Side-chain edits in an antibody Fv against a fungal TUDOR domain protein

Target, the hypervirulence associated protein TUDOR domain-containing protein from Agaricomycetes: MEIMVEYKKGDHVEYRPIAKGSDNVSHSTGEITNVTEEGGQTKYTIRNDNTGKETTYQPPNIVGRT

Starting Fv, with heavy (HC) and light (LC) chains each numbered sequentially: VH: QVQLQESGPGLVKPSQTLSLTCSFSGFSLSIDEVSVGWIRQPSGKGLEWLAHIWGDDDKKYNPSLKSRLTISKDTSKNQVSLKITSVTAADTAVYFCAHSPNWSNALEYWGQGTLVTVSS VL: DIQMTQSTSSLSASVGDRVTITCRASQSINLWLNWYQQKPGKAVKLLIYYASYLQSGVPSRFSGSGSGTDYTLTISSLQQEDFATYFCQQDYSVPFTFGQGTKLEIK

In silico complex, binder last:
């Protein structure tokens, strides 16, 4: 997995929320509303398409652009 | 600035219910994916995951103890509780609570632990 | 349940050594592997999450690697403060099991 900044504000993505005890975690979709760097780690704030809730994730959570 | 502190009874008699409280600050357990977990460690032994509770009140338990465990939260008090029923000497351990952020179930911040001894 | 095995329970090394600690999962865990450091009487510290991501505030001499079932923690130049027990843990699926730990002793 690349750790370089690969997505930008405005990108629409499929992403995986954290697993809550299942290896078949449902994917969600949303729009990246912010990109930040903290301690050499890129973080993406994503607004969920269904709920409108914004949550900040890290690169492993991003599946890809949609 | 995230802090967690466990409190418990210290000594519990066999067959009783062990009640533990995790008091925390520096994060909110109302964010759906944020969580608190309980882990225990018998003296000189490894770590055993017990349970997790997430901000949306989803709960998961270690199946080896599942019928004996109850986890709950009180978001107004910034507390998570764990109860273990029907304790035996095998439940003697240091009990930790720990916080996971919304992007991973990794246990980012841990309390210092509280020793619980089960003894007649 | 996914069993996590740390085949080495104890190892000794000198300050400045490169140290590698291994962890094996009983099935593939897709990089959902964390490393923790425990020192006597102290709170447990997260070092590495998602196999290779360094937790904020952890010295860069720590690194993680691996895939599938086989994972490693490497300390590139051992320091005296690195005397501790190291645990791996999978958070791929419940129960989020730990390895038995590897105690690192400094000569």
């Amino acid at each position: 997995m690349e750790i370089m900044v690969e997505y930008k504000k405005g990108d629409h993505v499929e992403y995986r929320p954290i697993a809550k005890g299942s290896d078949n975690v449902s994917h969600s979709t949303g729009e990246i509303t912010n990109v930040t760097e903290e301690g050499g780690q890129t973080k993406y704030t994503i607004r969920n398409d269904n709920t409108g809730k914004e949550t900040t994730y890290q690169p492993p959570n991003i599946v890809g652009r949609t | 600035q995230v802090q967690l502190q466990e409190s418990g009874p210290g000594l519990v008699k066999p067959s009783q219910t062990l009640s533990l409280t995790c008091s925390f600050s520096g994060f909110s357990l109302s964010i759906d994916e944020v969580s608190v977990g309980w882990i225990r460690q018998p003296s000189g032994k490894g770590l055993e995951w017990l349970a997790h509770i997430w901000g949306d009140d989803d709960k998961k338990y270690n199946p080896s103890l599942k019928s004996r465990l109850t986890i709950s939260k009180d978001t107004s008090k910034n507390q998570v509780s764990l109860k273990i029923t029907s304790v035996t000497a095998a439940d003697t351990a240091v009990y930790f609570c720990a916080h996971s952020p919304n992007w991973s179930n990794a246990l980012e911040y841990w309390g210092q632990g509280t020793l619980v001894t089960v003894s007649s | 349940d996914i069993q996590m095995t740390q085949s080495t329970s104890s190892l000794s090394a000198s300050v400045g050594d490169r140290v590698t600690i291994t962890c094996r999962a009983s099935q593939s865990i897709n990089l959902w592997l964390n490393w923790y450091q425990q020192k006597p009487g102290k709170a447990v510290k997260l070092l590495i999450y998602y196999a290779s991501y360094l937790q904020s505030g952890v010295p860069s001499r720590f690194s993680g690697s691996g895939s599938g079932t086989d994972y490693t923690l490497t300390i590139s130049s051992l320091q005296q403060e690195d005397f501790a027990t190291y645990f791996c843990q999978q958070d791929y699926s419940v129960p989020f099991t730990f390895g038995q730990g590897t105690k690192l002793e400094i000569k």

All structures and outcomes here are computed predictions, and real binding may differ.

1. The first candidate combines LC N30D and LC L31I, and computed binding goes up sharply. The starting Fv could not be placed reliably on the target. Now, in CDR-L1, LC D30 forms a salt bridge with target R16 while LC I31 rests against the same arginine. An opposite charge beside a nonpolar surface plausibly anchors this loop, though neither edit can be credited alone. This candidate becomes the parent.

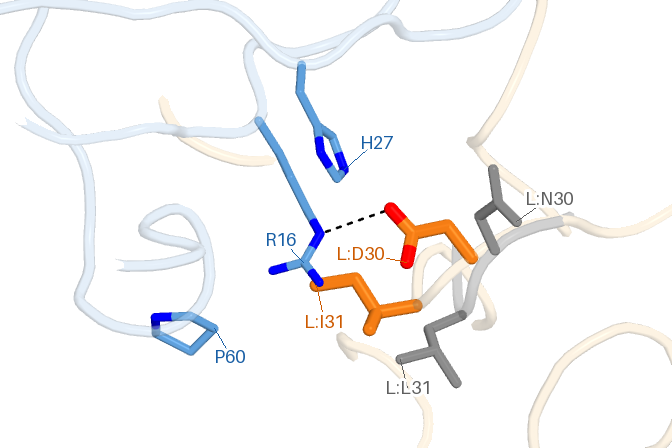
LC N30D and LC L31I near target R16, H27 and P60, with the old binder laid onto the new pose, old side chains gray, new ones orange and target residues blue. Dashes in these pictures mark polar contacts in a single prediction; a bond that most other predictions lack is treated as absent in the text.

2. HC W103L, in CDR-H3, is predicted to weaken binding. Tryptophan covers target K43, Y57 and Q58, and its backbone hydrogen bonds to target N61. Leucine reaches only target I18 and Y57, and HC E33 loses its salt bridge to target K53. The smaller side chain probably cannot span the surface that the broad ring covers. The parent stays.

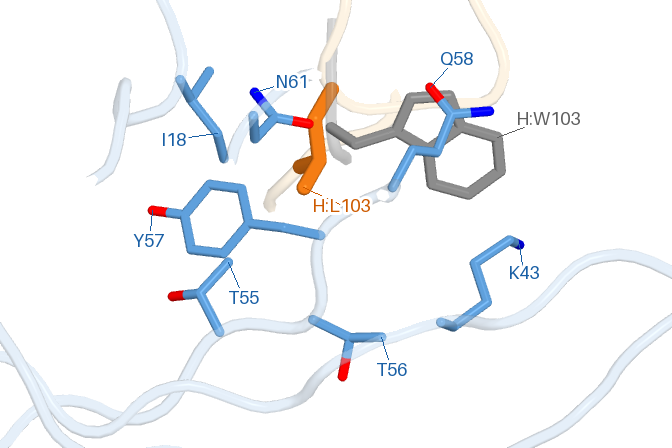
HC W103L among target I18, K43, Y57, Q58 and N61.

3. With LC V94S in CDR-L3, the candidate comes out ahead in the prediction. Valine lies against target G21, whereas serine only grazes target D23. The benefit may be indirect: HC D58 gains a salt bridge to target K20 and a hydrogen bond to the target G21 backbone, as though the smaller residue lets this loop settle against the heavy chain. Serine is carried forward.

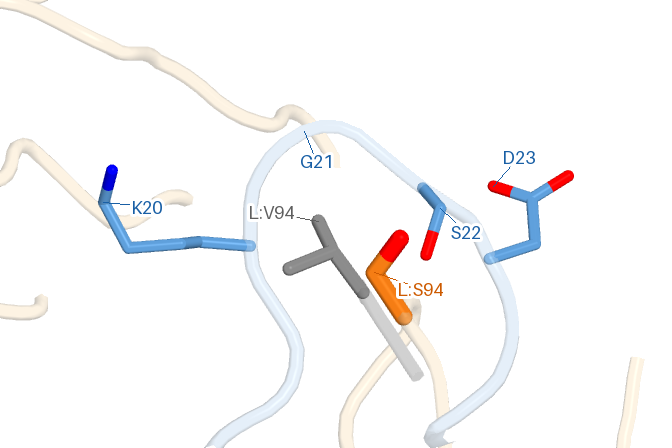
LC V94S beside the target loop from K20 to D23.

4. Pairing HC E33G with HC N105E ranks far worse. HC E33, in CDR-H1, touches target I18, forms a salt bridge with target K53 and hydrogen bonds to target T55; glycine does none of this. In CDR-H3, HC E105 still meets target I18 but lacks the asparagine's hydrogen bond to the target A19 backbone. Either loss could matter, and both edits are dropped.

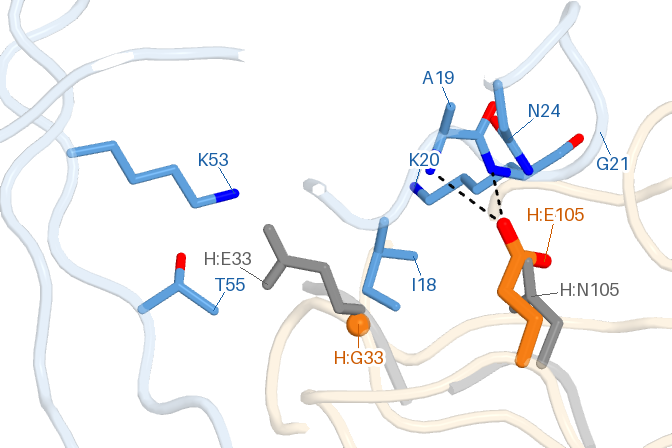
HC E33G and HC N105E with target I18, A19, K53 and T55.

5. HC N105Q and LC S94T together come out behind in the prediction. Glutamine stays against target I18, but its hydrogen bonding shifts from the backbone of target A19 to that of K20 and G21. LC T94 makes a backbone-to-backbone hydrogen bond with target G21, while HC D58 loses its own bond there and HC N102 lets go of target T56. The new bonds apparently do not repay those displaced, so the parent stands.

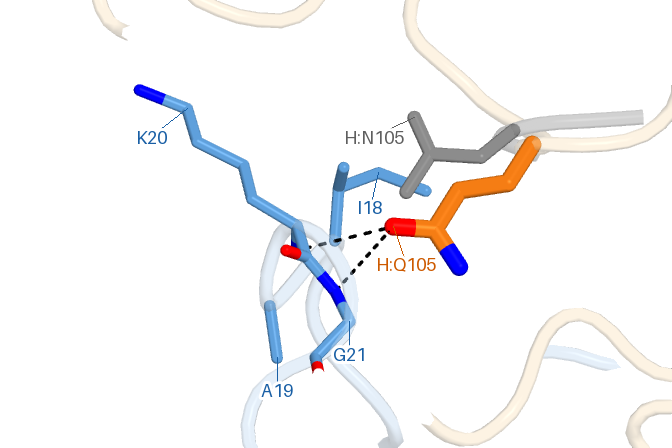
HC N105Q alongside target I18, A19, K20 and G21.

6. On its own, HC N105L is predicted to destabilize the complex greatly. Leucine resembles asparagine in size and keeps the contact with target I18, but its side chain cannot hydrogen bond to target A19. Glutamate and glutamine also lose that bond, which suggests that this site needs a short amide able to reach that particular backbone group. Asparagine remains.

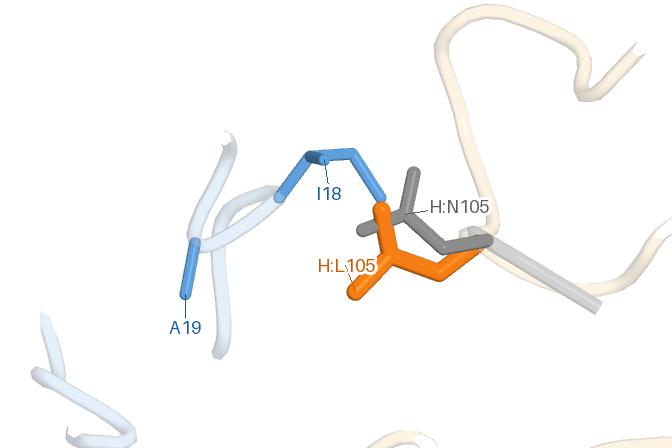
HC N105L next to target I18 and A19.

7. The next candidate carries HC N102E and LC Y92R, and it ranks better. In CDR-H3, glutamate preserves the hydrogen bond to the target T56 backbone and also lies along target T55 and T56, perhaps thanks to its extra length. In CDR-L3, arginine trades tyrosine's packing against target V25 for glancing contact with target A19 and V25. This comparison alone cannot separate the two edits, and both enter the parent.

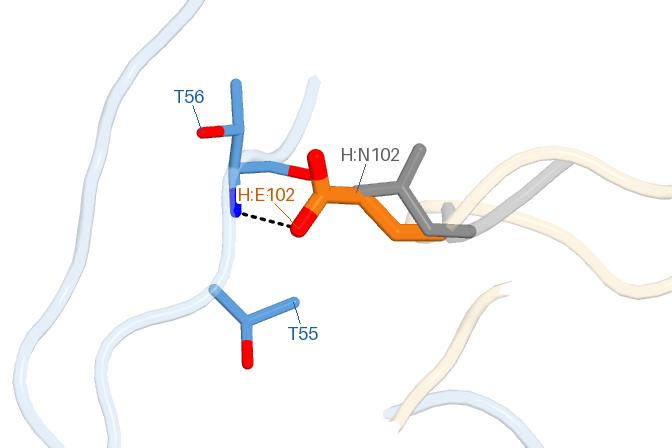
HC N102E beside target T55 and T56.

8. Computed binding goes down steeply with HC D58I and HC W103Q. In CDR-H2, isoleucine touches target K20 and G21 but gives up the aspartate's salt bridge and hydrogen bond. HC Q103 merely skims the patch that tryptophan covers, and neighboring HC E102 loses its hold on target T55 and T56. Disturbing two contact regions at once may explain the size of the drop. Neither edit is kept.

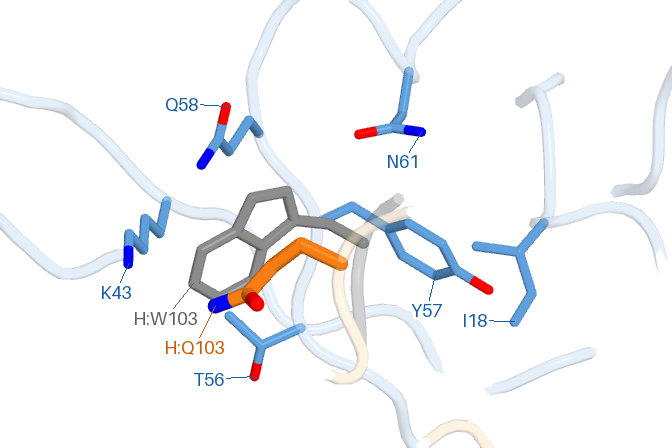
HC W103Q facing target K43, T56, Y57, Q58 and N61.

9. LC D30K with LC Y50G ranks far worse, and the Fv no longer has a dependable predicted placement. In the parent, LC D30 pairs with target R16, while LC Y50 in CDR-L2 sits against target Q58, P60 and N61 and hydrogen bonds to the last. Lysine would be expected to repel the arginine, and glycine removes the ring, but their shares of the damage are unknown. The parent is retained.

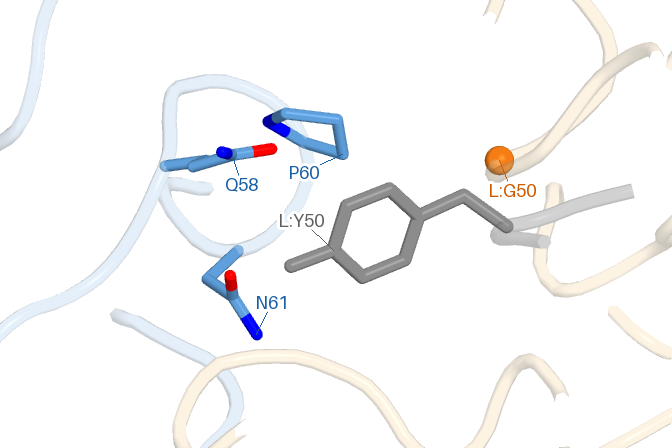
LC Y50G with target Q58, P60 and N61.

10. Together, HC K60E and LC D91R are predicted to weaken binding greatly. In CDR-H2, glutamate still touches target G21 but lacks lysine's hydrogen bond to its backbone. In CDR-L3, LC D91 only brushes target A19, and arginine finds no lasting partner. HC D58 also loses its bond to target G21. The two charge reversals may unsettle nearby loops, though the contacts do not show which matters more. Both are discarded.

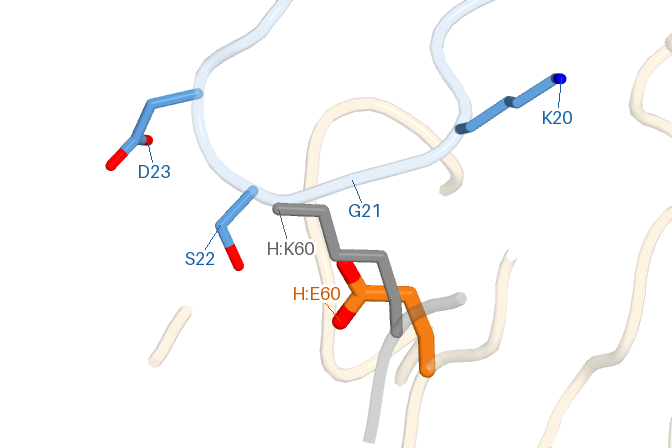
HC K60E near target K20, G21, S22 and D23.

11. LC S94V restores valine, and the candidate comes out behind in the prediction. Serine has no stable target contact in this parent, while valine makes a backbone hydrogen bond with target G21. Other hydrogen bonds appear along that loop, but HC D58 and HC K60 both lose theirs to target G21. The HC D58 bond is also missing with threonine, so a branched side chain here may hold the loop less favorably. Serine stays.

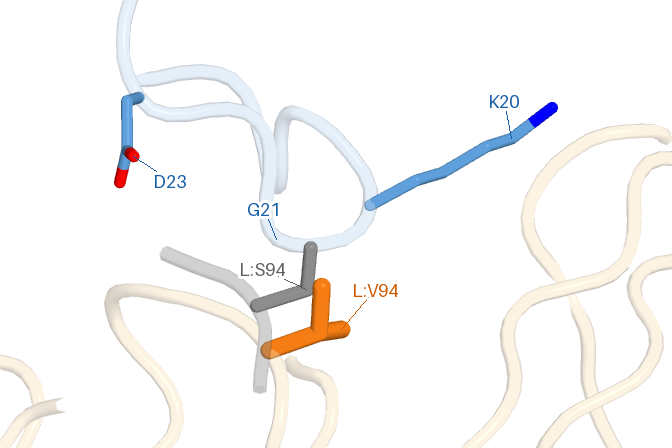
LC S94V beside target K20, G21 and D23.

12. LC R92I leaves computed binding about level. Isoleucine packs against target V25, which arginine hardly reaches, and LC S93 gains contact with target D23. Extra packing in this area seems to be worth little, and the parent keeps arginine.

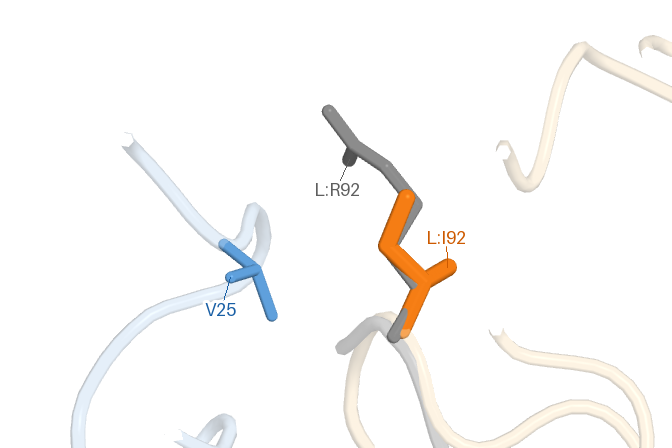
LC R92I next to target V25.

13. With LC W32G in CDR-L1, the candidate ranks about the same. Tryptophan rests on target R16 and P17, and glycine makes no persistent contact. A new hydrogen bond from LC D30 to target H27 may compensate, but the contacts do not fully explain why so large a ring is dispensable. The edit is not carried forward.

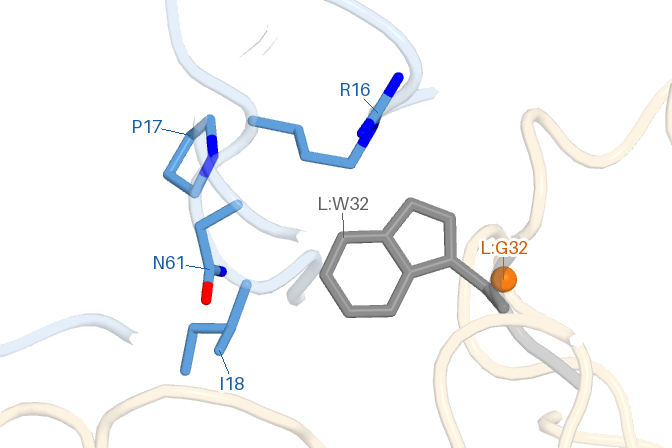
LC W32G with target R16, P17 and I18.

14. HC K60G is predicted to stabilize the complex. Lysine packs against target G21 and hydrogen bonds to its backbone, while glycine scarcely reaches it. However, HC W54 now meets target G21, and LC W32 meets target I18. Removing the side chain may give the target loop room to seat itself, room that glutamate would not offer. This candidate becomes the parent.

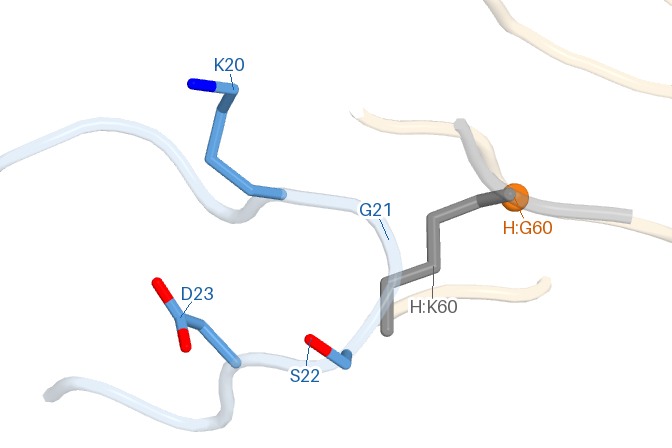
HC K60G beside the target loop from K20 to D23.

15. LC R92Y makes no clear difference to the prediction. Tyrosine packs against target V25, replacing arginine's faint contacts with target A19, N24 and V25. Since tyrosine and isoleucine each rank level with arginine, the gain in candidate 7 probably comes from HC N102E. The parent is unchanged.

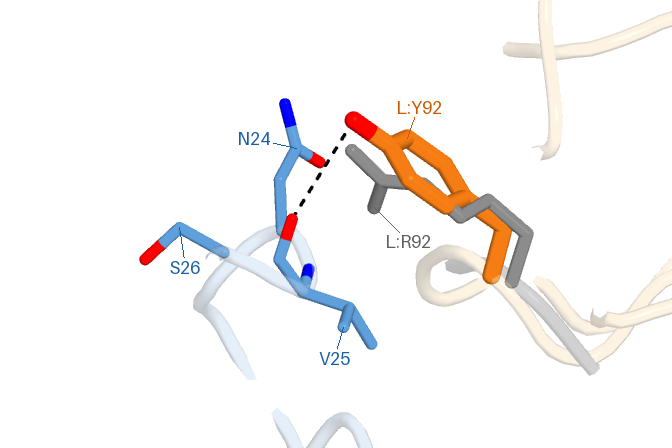
LC R92Y near target N24, V25 and S26.

The best design is candidate 14, which ranks far better than the start and has a confidently predicted interface. It carries HC K60G, HC N102E, LC N30D, LC L31I, LC Y92R and LC V94S.

Its sequence: VH: QVQLQESGPGLVKPSQTLSLTCSFSGFSLSIDEVSVGWIRQPSGKGLEWLAHIWGDDDKGYNPSLKSRLTISKDTSKNQVSLKITSVTAADTAVYFCAHSPEWSNALEYWGQGTLVTVSS VL: DIQMTQSTSSLSASVGDRVTITCRASQSIDIWLNWYQQKPGKAVKLLIYYASYLQSGVPSRFSGSGSGTDYTLTISSLQQEDFATYFCQQDRSSPFTFGQGTKLEIK

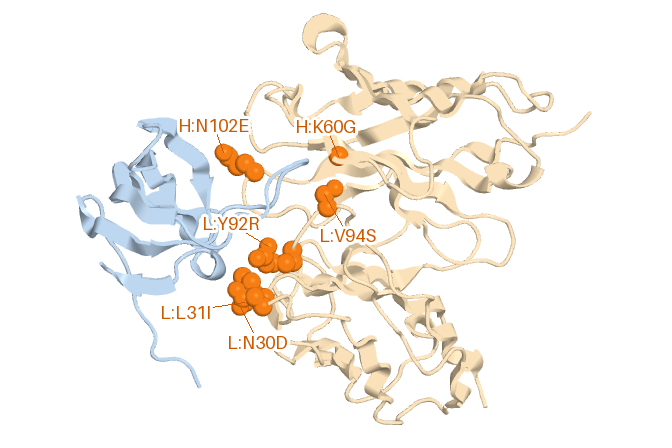
The whole final complex, with the target pale blue, the binder pale orange and side chains that differ from the start as orange spheres.

Against this target, the predictions favor a CDR-H3 that combines packing with hydrogen bonds to the target backbone. That means a broad aromatic ring at HC 103 over target K43, Y57 and Q58, asparagine at HC 105 for target A19, and probably glutamate at HC 102 along target T55 and T56.

They also favor acids opposite the target's basic residues: LC D30 at target R16, HC D32 and HC E33 at target K53, and HC D56 and HC D58 around target K20. LC I31 and LC Y50 supply nonpolar and aromatic packing near target P60. Support for these positions is less direct, coming from paired edits or modelled contacts alone.

Near target G21, small residues fare best, with glycine at HC 60 and serine at LC 94. LC 92 tolerates varied side chains, and LC 32 can lose its ring. The predictions argue against shrinking HC W103, replacing HC N105 or branching at LC 94 and, less certainly, against removing the interface acids or the LC Y50 ring.